# Side-chain changes in a minibinder against dTTP/UTP pyrophosphatase

The binder covers a surface of Peptostreptococcus dTTP/UTP pyrophosphatase where a helix lies beside an exposed strand and its preceding loop. Hydrophobic side chains line this patch, with charged ones around it. The 71-residue minibinder meets it with two helices, a strand and nearby loops.

Target sequence: MRLILASNSPRRKDLMKQAGLDFSVKTSNINERLIEDKLLKNIYEKKPYEQAHDLTRKLSFEKANAALMEICCDNDLECENIVVIGSDTVVVCEEKILGKPLSRQDAYDTLVYLCGKKHRVYTSFCLLSKNKKRIVTSYTEVEFYKYDDKTKDIIKKYVESGAPLDKAGSYGIQDYGSLLVKEIKGDYYTVVGFPISSVYRELKSIDNSET

Starting binder: QELTSEELFEAFKEIMREKFEALAFANEEVDDGDDDGPLGKGVTVSYVNFDFSEHFRQFREFKQRLKERDQ

Predicted structure:
């Protein structure tokens, strides 16, 4: 079984390596914003949590599908025993779905907005082959410390570093953003954006059924 | 006006992508989490088995016909 990770996320790559998985990376230029806009128009009446559930599922699949189609359609011999892993993460606070920030200022405003509040981090992953699809969606509840002089200084330094810019909700729990987190309820790796234990177990389930 | 081999190739790939998506979501089974886990609520697992091998075979045959057309 050849594993293809359809993500450039350093966090996801590191977790795959830490799990001892052999893989290569293949991403495709999909228009994520267009996919999001089309889907949200179709589900605008759903609650934000349901929208986040559906959105992460769709995007995790689209990332995996784009990579699989490029591999299998452009190279006849490479479609055998391939599993592509797609993943997507969004943050929902109150009535807002929070993706990656548009700028450093957007990241700052988002982090201040999250202070003193509970939010959900939704992560879906998709395991996709020519004959199987599995999508697992989960969320974890995260609470930030209240906004005060300490959190203000933390947010300022964090945003200046640029680290928030590639992360849903403008923060990562594995880096300096950890200083903003008061408590989580649920799977830690869902907050990271790649629930590696679930990914690993689903991959082993697929591998055993292939034999 | 006749399409180029590259235009036909890209058109067929898009058809393949659409068919694959339709198949991957047809008859999907949805479960509300792991039976063994205390945190099954809030976890959704969906899965389907299918077979897209014939479509990839047809695509390979299409590619061969394009090569023959261009010779």
């Amino acid at each position: 079984m050849r594993l293809i990770l359809a993500s450039n996320s350093p966090r996801r790559k590191d977790l795959m390596k830490q799990a001892g998985l052999d893989f290569s990376v293949k991403t495709s230029n999909i228009n994520e914003r267009l996919i999001e806009d089309k889907l949200l128009k179709n589900i605008y009446e759903k609650k934000p949590y349901e929208q986040a559930h559906d959105l992460t599922r769709k995007l995790s699949f689209e990332k995996a599908n784009a990579a699989l189609m490029e591999i299998c359609c452009d190279n006849d011999l490479e479609c055998e025993n391939i599993v592509v892993i797609g993943s997507d993460t969004v943050v929902v606070c109150e009535e807002k779905i929070l993706g990656k920030p548009l700028s450093r200022q957007d990241a700052y405003d988002t982090l201040v907005y999250l202070c003193g509040k509970k939010h959900r981090v939704y992560t879906s992953f998709c395991l996709l082959s020519k004959n199987k699809k599995r999508i697992v969606t989960s969320y974890t509840e995260v609470e930030f410390y209240k906004y005060d002089d300490k959190t203000k200084d933390i947010i300022k330094k964090y945003v200046e570093s640029g680290a928030p810019l590639d992360k849903a909700g403008s923060y990562g729990i594995q880096d300096y953003g950890s200083l903003l987190v008061k408590e989580i309820k649920g799977d830690y790796y869902t907050v990271v954006g790649f629930p590696i234990s679930s990914v690993y177990r689903e991959l082993k389930s697929i591998d055993n059924s292939e034999t | 006006q006749e399409l180029t081999s590259e235009e036909l190739f890209e058109a067929f790939k898009e058809i393949m992508r659409e068919k694959f998506e339709a198949l991957a979501f047809a008859n999907e089974e949805v479960d509300d989490g792991d039976d063994d886990g205390p945190l099954g609520k809030g976890v959704t697992v969906s899965y389907v088995n299918f077979d897209f091998s014939e479509h990839f075979r047809q695509f390979r045959e299409f590619k061969q016909r394009l090569k023959e057309r261009d010779q």

All structures and binding effects here are computed, and only experiments could confirm them. Each candidate changes one binder residue and is compared with the parent sequence, the best design up to that point.

## p.Asp51Lys

What happens when p.Asp51Lys reverses a charge in the loop before the binder's second helix?

Prediction: The candidate ranks far lower, and the parent sequence stays. Asp51 only grazes the target's Lys130 and Asn131, yet with lysine the binder cannot be placed reliably. Such light contacts do not explain the loss, so aspartate may instead help shape the loop.

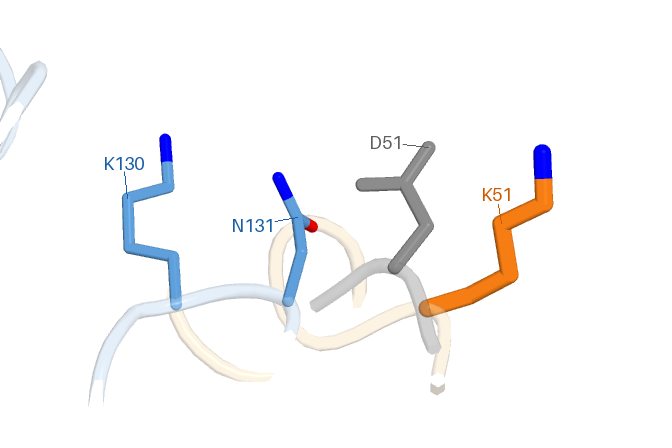
The p.Asp51Lys site, with the old side chain in gray, the new one in orange, and target Lys130 and Asn131 in blue. Dashes in these pictures mark polar contacts in a single prediction; the description keeps to bonds found in a majority of the models.

## p.Val45Asn

How does p.Val45Asn, a polar substitution in the binder's second strand, fare?

Prediction: It is predicted to bind worse and is dropped. Both side chains rest against target Val136, and binder Val43 gains a contact with target Ser138. Valine probably offers a better hydrophobic partner for Val136, and it generally suits strands better than asparagine.

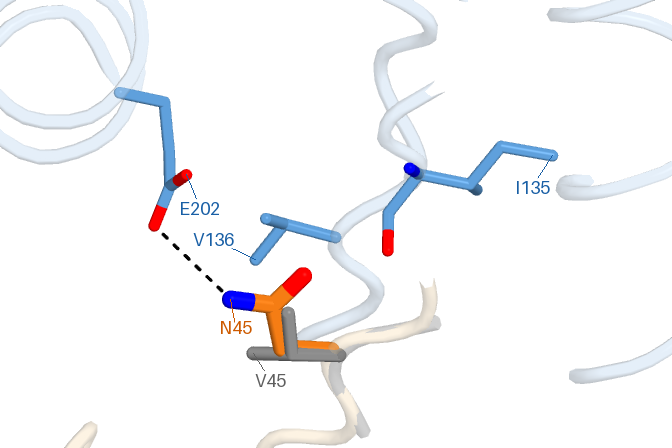
The p.Val45Asn change beside target Ile135, Val136 and Glu202.

## p.Phe59Leu

What follows when p.Phe59Leu removes an aromatic ring from the binder's second helix?

Prediction: This candidate ranks higher and becomes the parent sequence. Phe59 lies against target Cys73, whereas leucine only brushes Cys73 and Met69. Elsewhere, binder Phe9 now meets target Cys73, and binder Phe50 reaches target Leu128. The smaller hydrophobic residue may let the surrounding interface settle more closely.

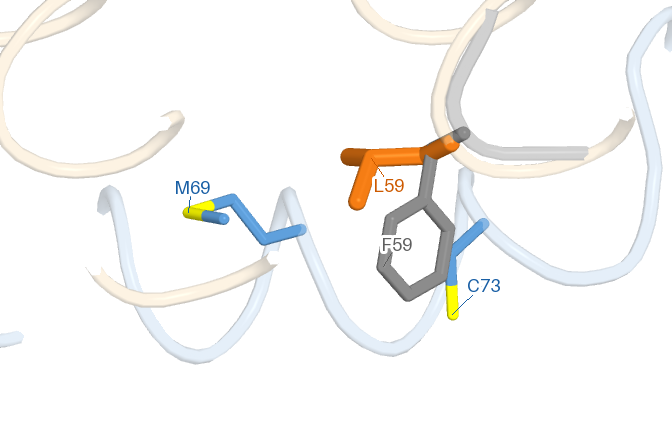
The p.Phe59Leu change near target Met69 and Cys73, with the old binder superimposed on the new pose.

## p.Phe25Glu

Where does p.Phe25Glu, which puts an acid in the binder's first helix, rank?

Prediction: It ranks lower, so phenylalanine stays. The ring sits against target Phe61 and Ile135, while glutamate only skims target Lys58 and Lys133. Binder Ala24 gains packing with Lys133, but binder Phe50 loses target Leu128. The likely cost is lost hydrophobic cover, with no salt bridge formed in exchange.

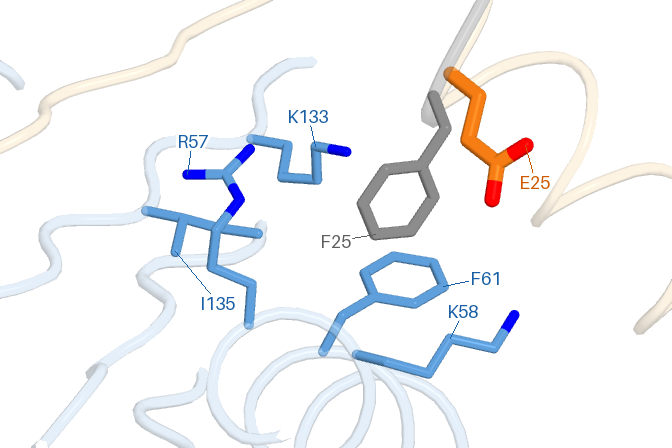
The p.Phe25Glu change among target Arg57, Lys58, Phe61, Lys133 and Ile135.

## p.Val48Ala

What is the effect of shortening a side chain in the binder's second strand with p.Val48Ala?

Prediction: The candidate is predicted to bind better, and the change joins Leu59 in the parent sequence. Alanine gives up valine's packing against target Lys133 but keeps the backbone hydrogen bond to it. Binder Phe25 now contacts Lys133, and salt bridges link binder Lys13 to target Glu70 and binder Glu18 to target Lys38. Less bulk here may allow the first helix to seat better.

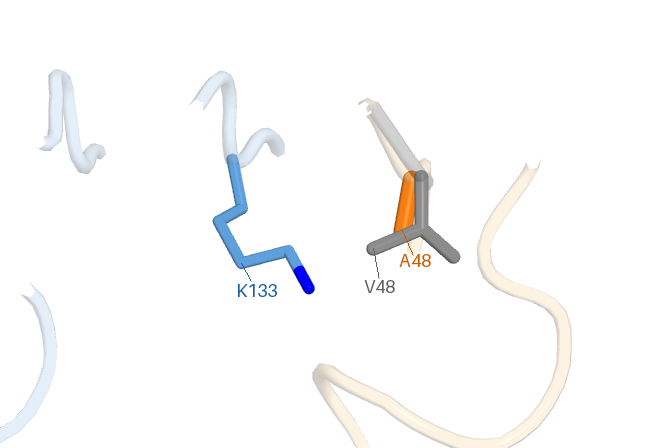
The p.Val48Ala change next to target Lys133.

## p.Glu21Tyr

How does exchanging an acid for a ring in the binder's first helix, p.Glu21Tyr, compare?

Prediction: The ranking is about the same, and the parent sequence is retained. Both residues lie against target Lys58 and Phe61. Tyrosine loses the salt bridge to Lys58 but also removes a negative charge near target Glu62, and these effects may cancel.

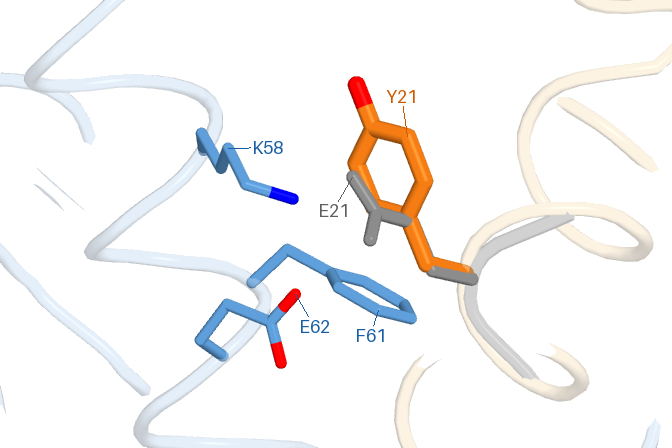
The p.Glu21Tyr change with target Lys58, Phe61 and Glu62.

## p.Val43Ala

What does p.Val43Ala do in the loop leading into the binder's second strand?

Prediction: Predicted binding hardly moves, so Val43 stays. Valine has only glancing contact with target Val136, Thr137 and Ser138, and alanine with the latter two. Binder Pro38 gains contacts with target Ser197, Ser198 and Arg201, perhaps offsetting the loss of binder Glu18's bridge to target Lys38 and binder Leu59's packing with target Met69.

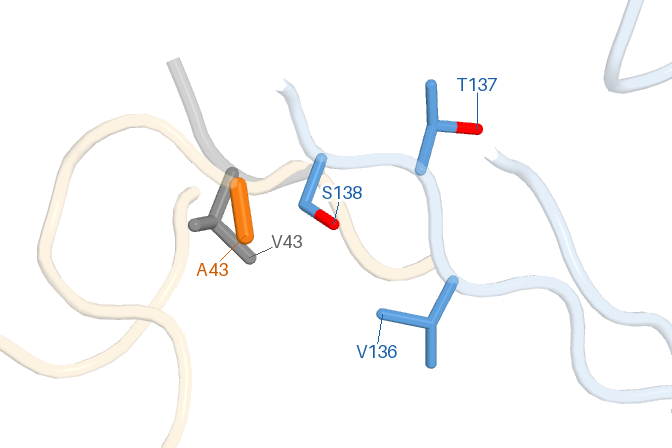
The p.Val43Ala change alongside target Val136, Thr137 and Ser138.

## p.Phe50Leu

How does the design respond to p.Phe50Leu, in the loop after the binder's second strand?

Prediction: It ranks about level, and the change is not kept. Phe50 contacts target Leu128 and the stretch from Lys130 to Lys133. Leucine retains only Asn131 and Lys132, including the backbone hydrogen bond to Asn131, and binder Phe25 also loses Lys133. Binder Phe52 takes up the Leu128 contact, which may compensate.

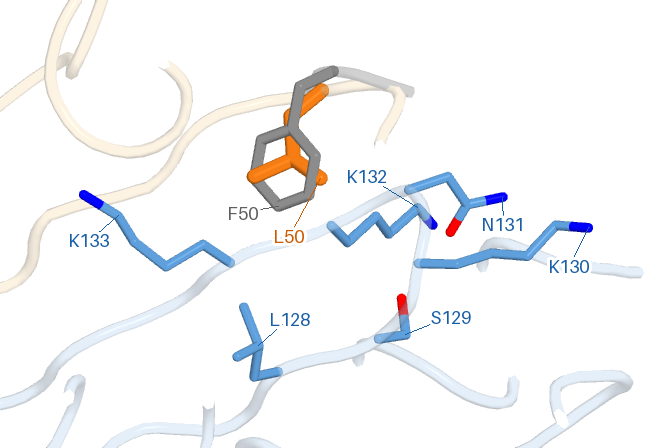
The p.Phe50Leu change against target residues Leu128 through Lys133.

## p.Thr44Tyr

What comes of p.Thr44Tyr, which enlarges a side chain in the binder's second strand?

Prediction: The two designs rank about equally, leaving the parent sequence in place. Tyrosine loses threonine's hydrogen bond to target His53 but still leans on that residue and also reaches target Arg57. The backbone hydrogen bond to target Thr137 persists, so added packing plausibly balances the lost polar contact.

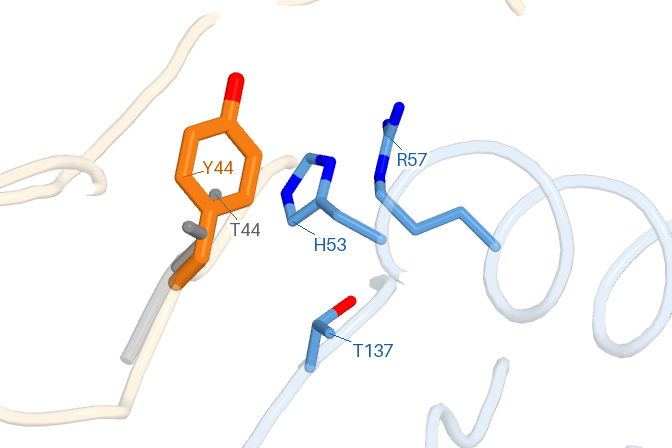
The p.Thr44Tyr change near target His53, Arg57 and Thr137.

## p.Asp51Trp

Where does p.Asp51Trp, placing a large ring before the binder's second helix, leave the design?

Prediction: It is predicted to bind far worse and is set aside. Aspartate makes only faint contact with target Lys130, and the tryptophan candidate has no dependable bound arrangement. As with lysine, the trouble may lie in the loop's conformation.

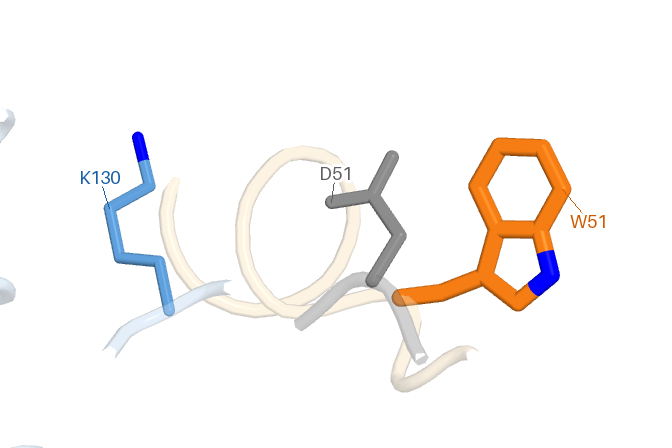
The p.Asp51Trp change beside target Lys130.

## p.Asp51Asn

What if p.Asp51Asn puts an amide at the same loop position?

Prediction: The rank is essentially unchanged, and Asp51 stays. Asparagine grazes target Lys130 just as aspartate does, while binder Glu10 comes near the like-charged target Glu70. Negative charge therefore seems dispensable at position 51. The short, polar shape these residues share, which often suits tight turns, may matter more.

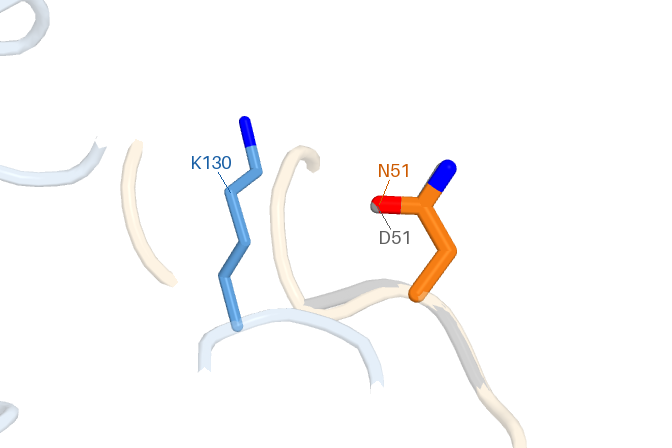
The p.Asp51Asn change with target Lys130.

## p.Lys63Tyr

How does p.Lys63Tyr, removing a charge from the binder's second helix, perform?

Prediction: Worse binding is predicted, so lysine is retained. Lys63 forms a salt bridge with target Asp74, whereas tyrosine finds no lasting partner. Binder Glu18 also loses target Lys38, and binder Leu59 loses target Met69. The charge pair probably helps anchor this helix.

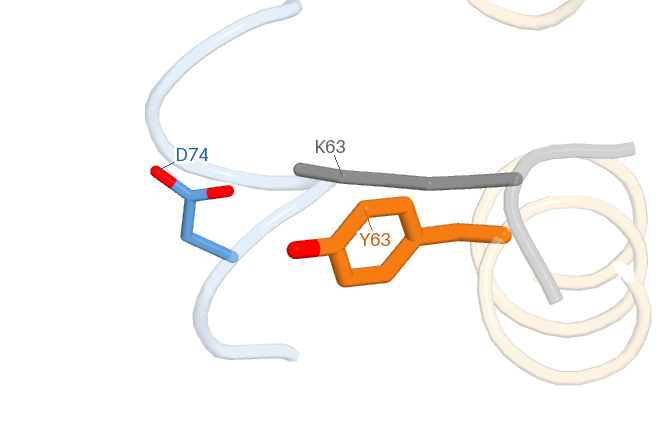
The p.Lys63Tyr change near target Asp74.

## p.Asp51Ile

What results from p.Asp51Ile, a branched hydrophobic substitution in the binder's loop?

Prediction: This candidate ranks far lower and is discarded. Aspartate's light touch on target Lys130 gives way to an uncertain placement of the binder. Isoleucine branches close to the backbone and may resist the turn that aspartate and asparagine allow. That could displace binder Phe50 and Phe52, whose backbones both hydrogen-bond to the target.

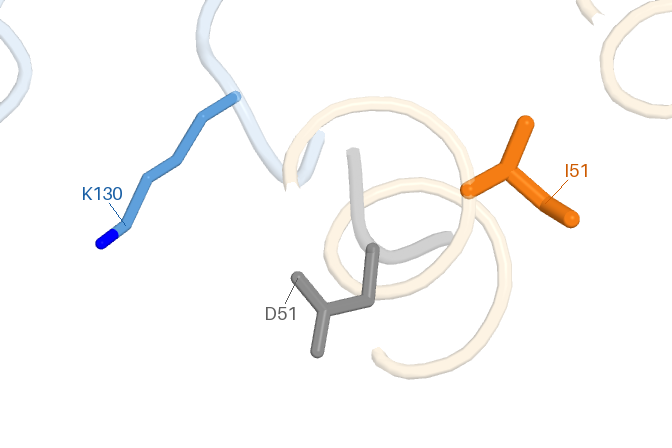
The p.Asp51Ile change near target Lys130, with the candidate superimposed on the earlier design's pose.

## p.Lys41Gly

What happens when p.Lys41Gly removes a side chain from a binder loop?

Prediction: Binding is predicted to be similar, and the parent sequence stands. Lysine only brushes target Tyr139, and glycine makes no persistent contact, so there seems to be little to lose here.

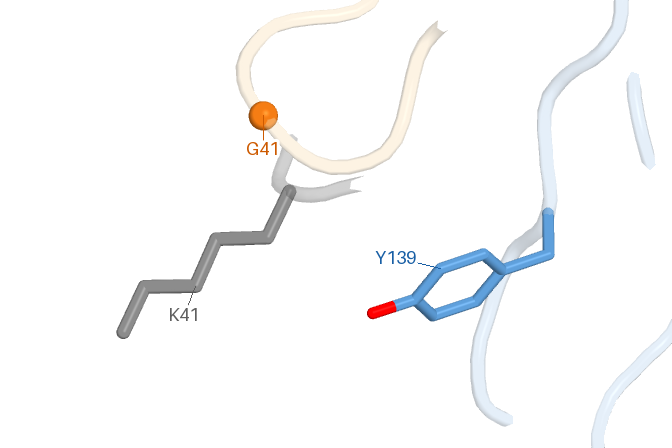
The p.Lys41Gly change next to target Tyr139.

## p.Asn49Asp

How does p.Asn49Asp, adding a negative charge to the binder's second strand, rank?

Prediction: It roughly ties with the parent sequence and is not adopted. Both residues only skim target Asn131 and Lys132. The acid forms no salt bridge with that lysine, which may be why it adds nothing.

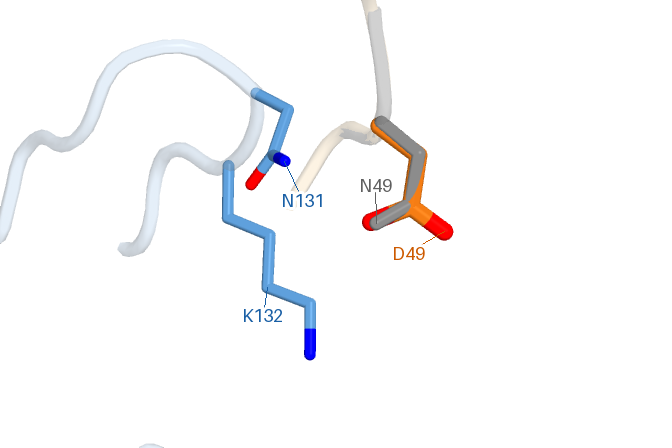
The p.Asn49Asp change beside target Asn131 and Lys132.

## p.Val48Ala/p.Phe59Leu

The best design overall carries p.Val48Ala/p.Phe59Leu. It ranks far higher than the start, and its interface is modelled with confidence.

Final binder: QELTSEELFEAFKEIMREKFEALAFANEEVDDGDDDGPLGKGVTVSYANFDFSEHFRQLREFKQRLKERDQ

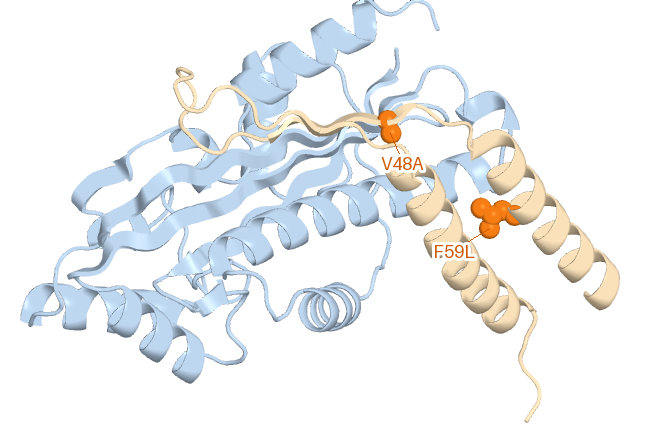
The whole final complex, with the target in pale blue, the binder in pale orange and the p.Val48Ala/p.Phe59Leu side chains as orange spheres.

## What this target wants from a binder

The predictions favor backbone pairing along the target's exposed strand and loop, with binder positions 44, 46, 48, 50 and 52 bonding to target Thr137, Ile135, Lys133, Asn131 and Lys130, respectively. Side chains here have some freedom: position 44 accepts threonine or tyrosine, and position 50 phenylalanine or leucine.

They also favor hydrophobic cover, with binder Phe25 on target Phe61 and Ile135, and binder Val45 on target Val136. Binder Phe20 and Phe56 cover target Met69, though neither is varied here. More bulk is not always preferred, since alanine outranks valine at 48 and leucine outranks phenylalanine at 59.

At the rim, the predictions favor a positive residue at binder position 63, facing target Asp74, while the salt bridge from position 21 appears exchangeable for aromatic packing. They argue against glutamate at 25, asparagine at 45 and tyrosine at 63. Above all, they favor aspartate or asparagine at 51 over lysine, tryptophan or isoleucine, even though that position hardly contacts the target.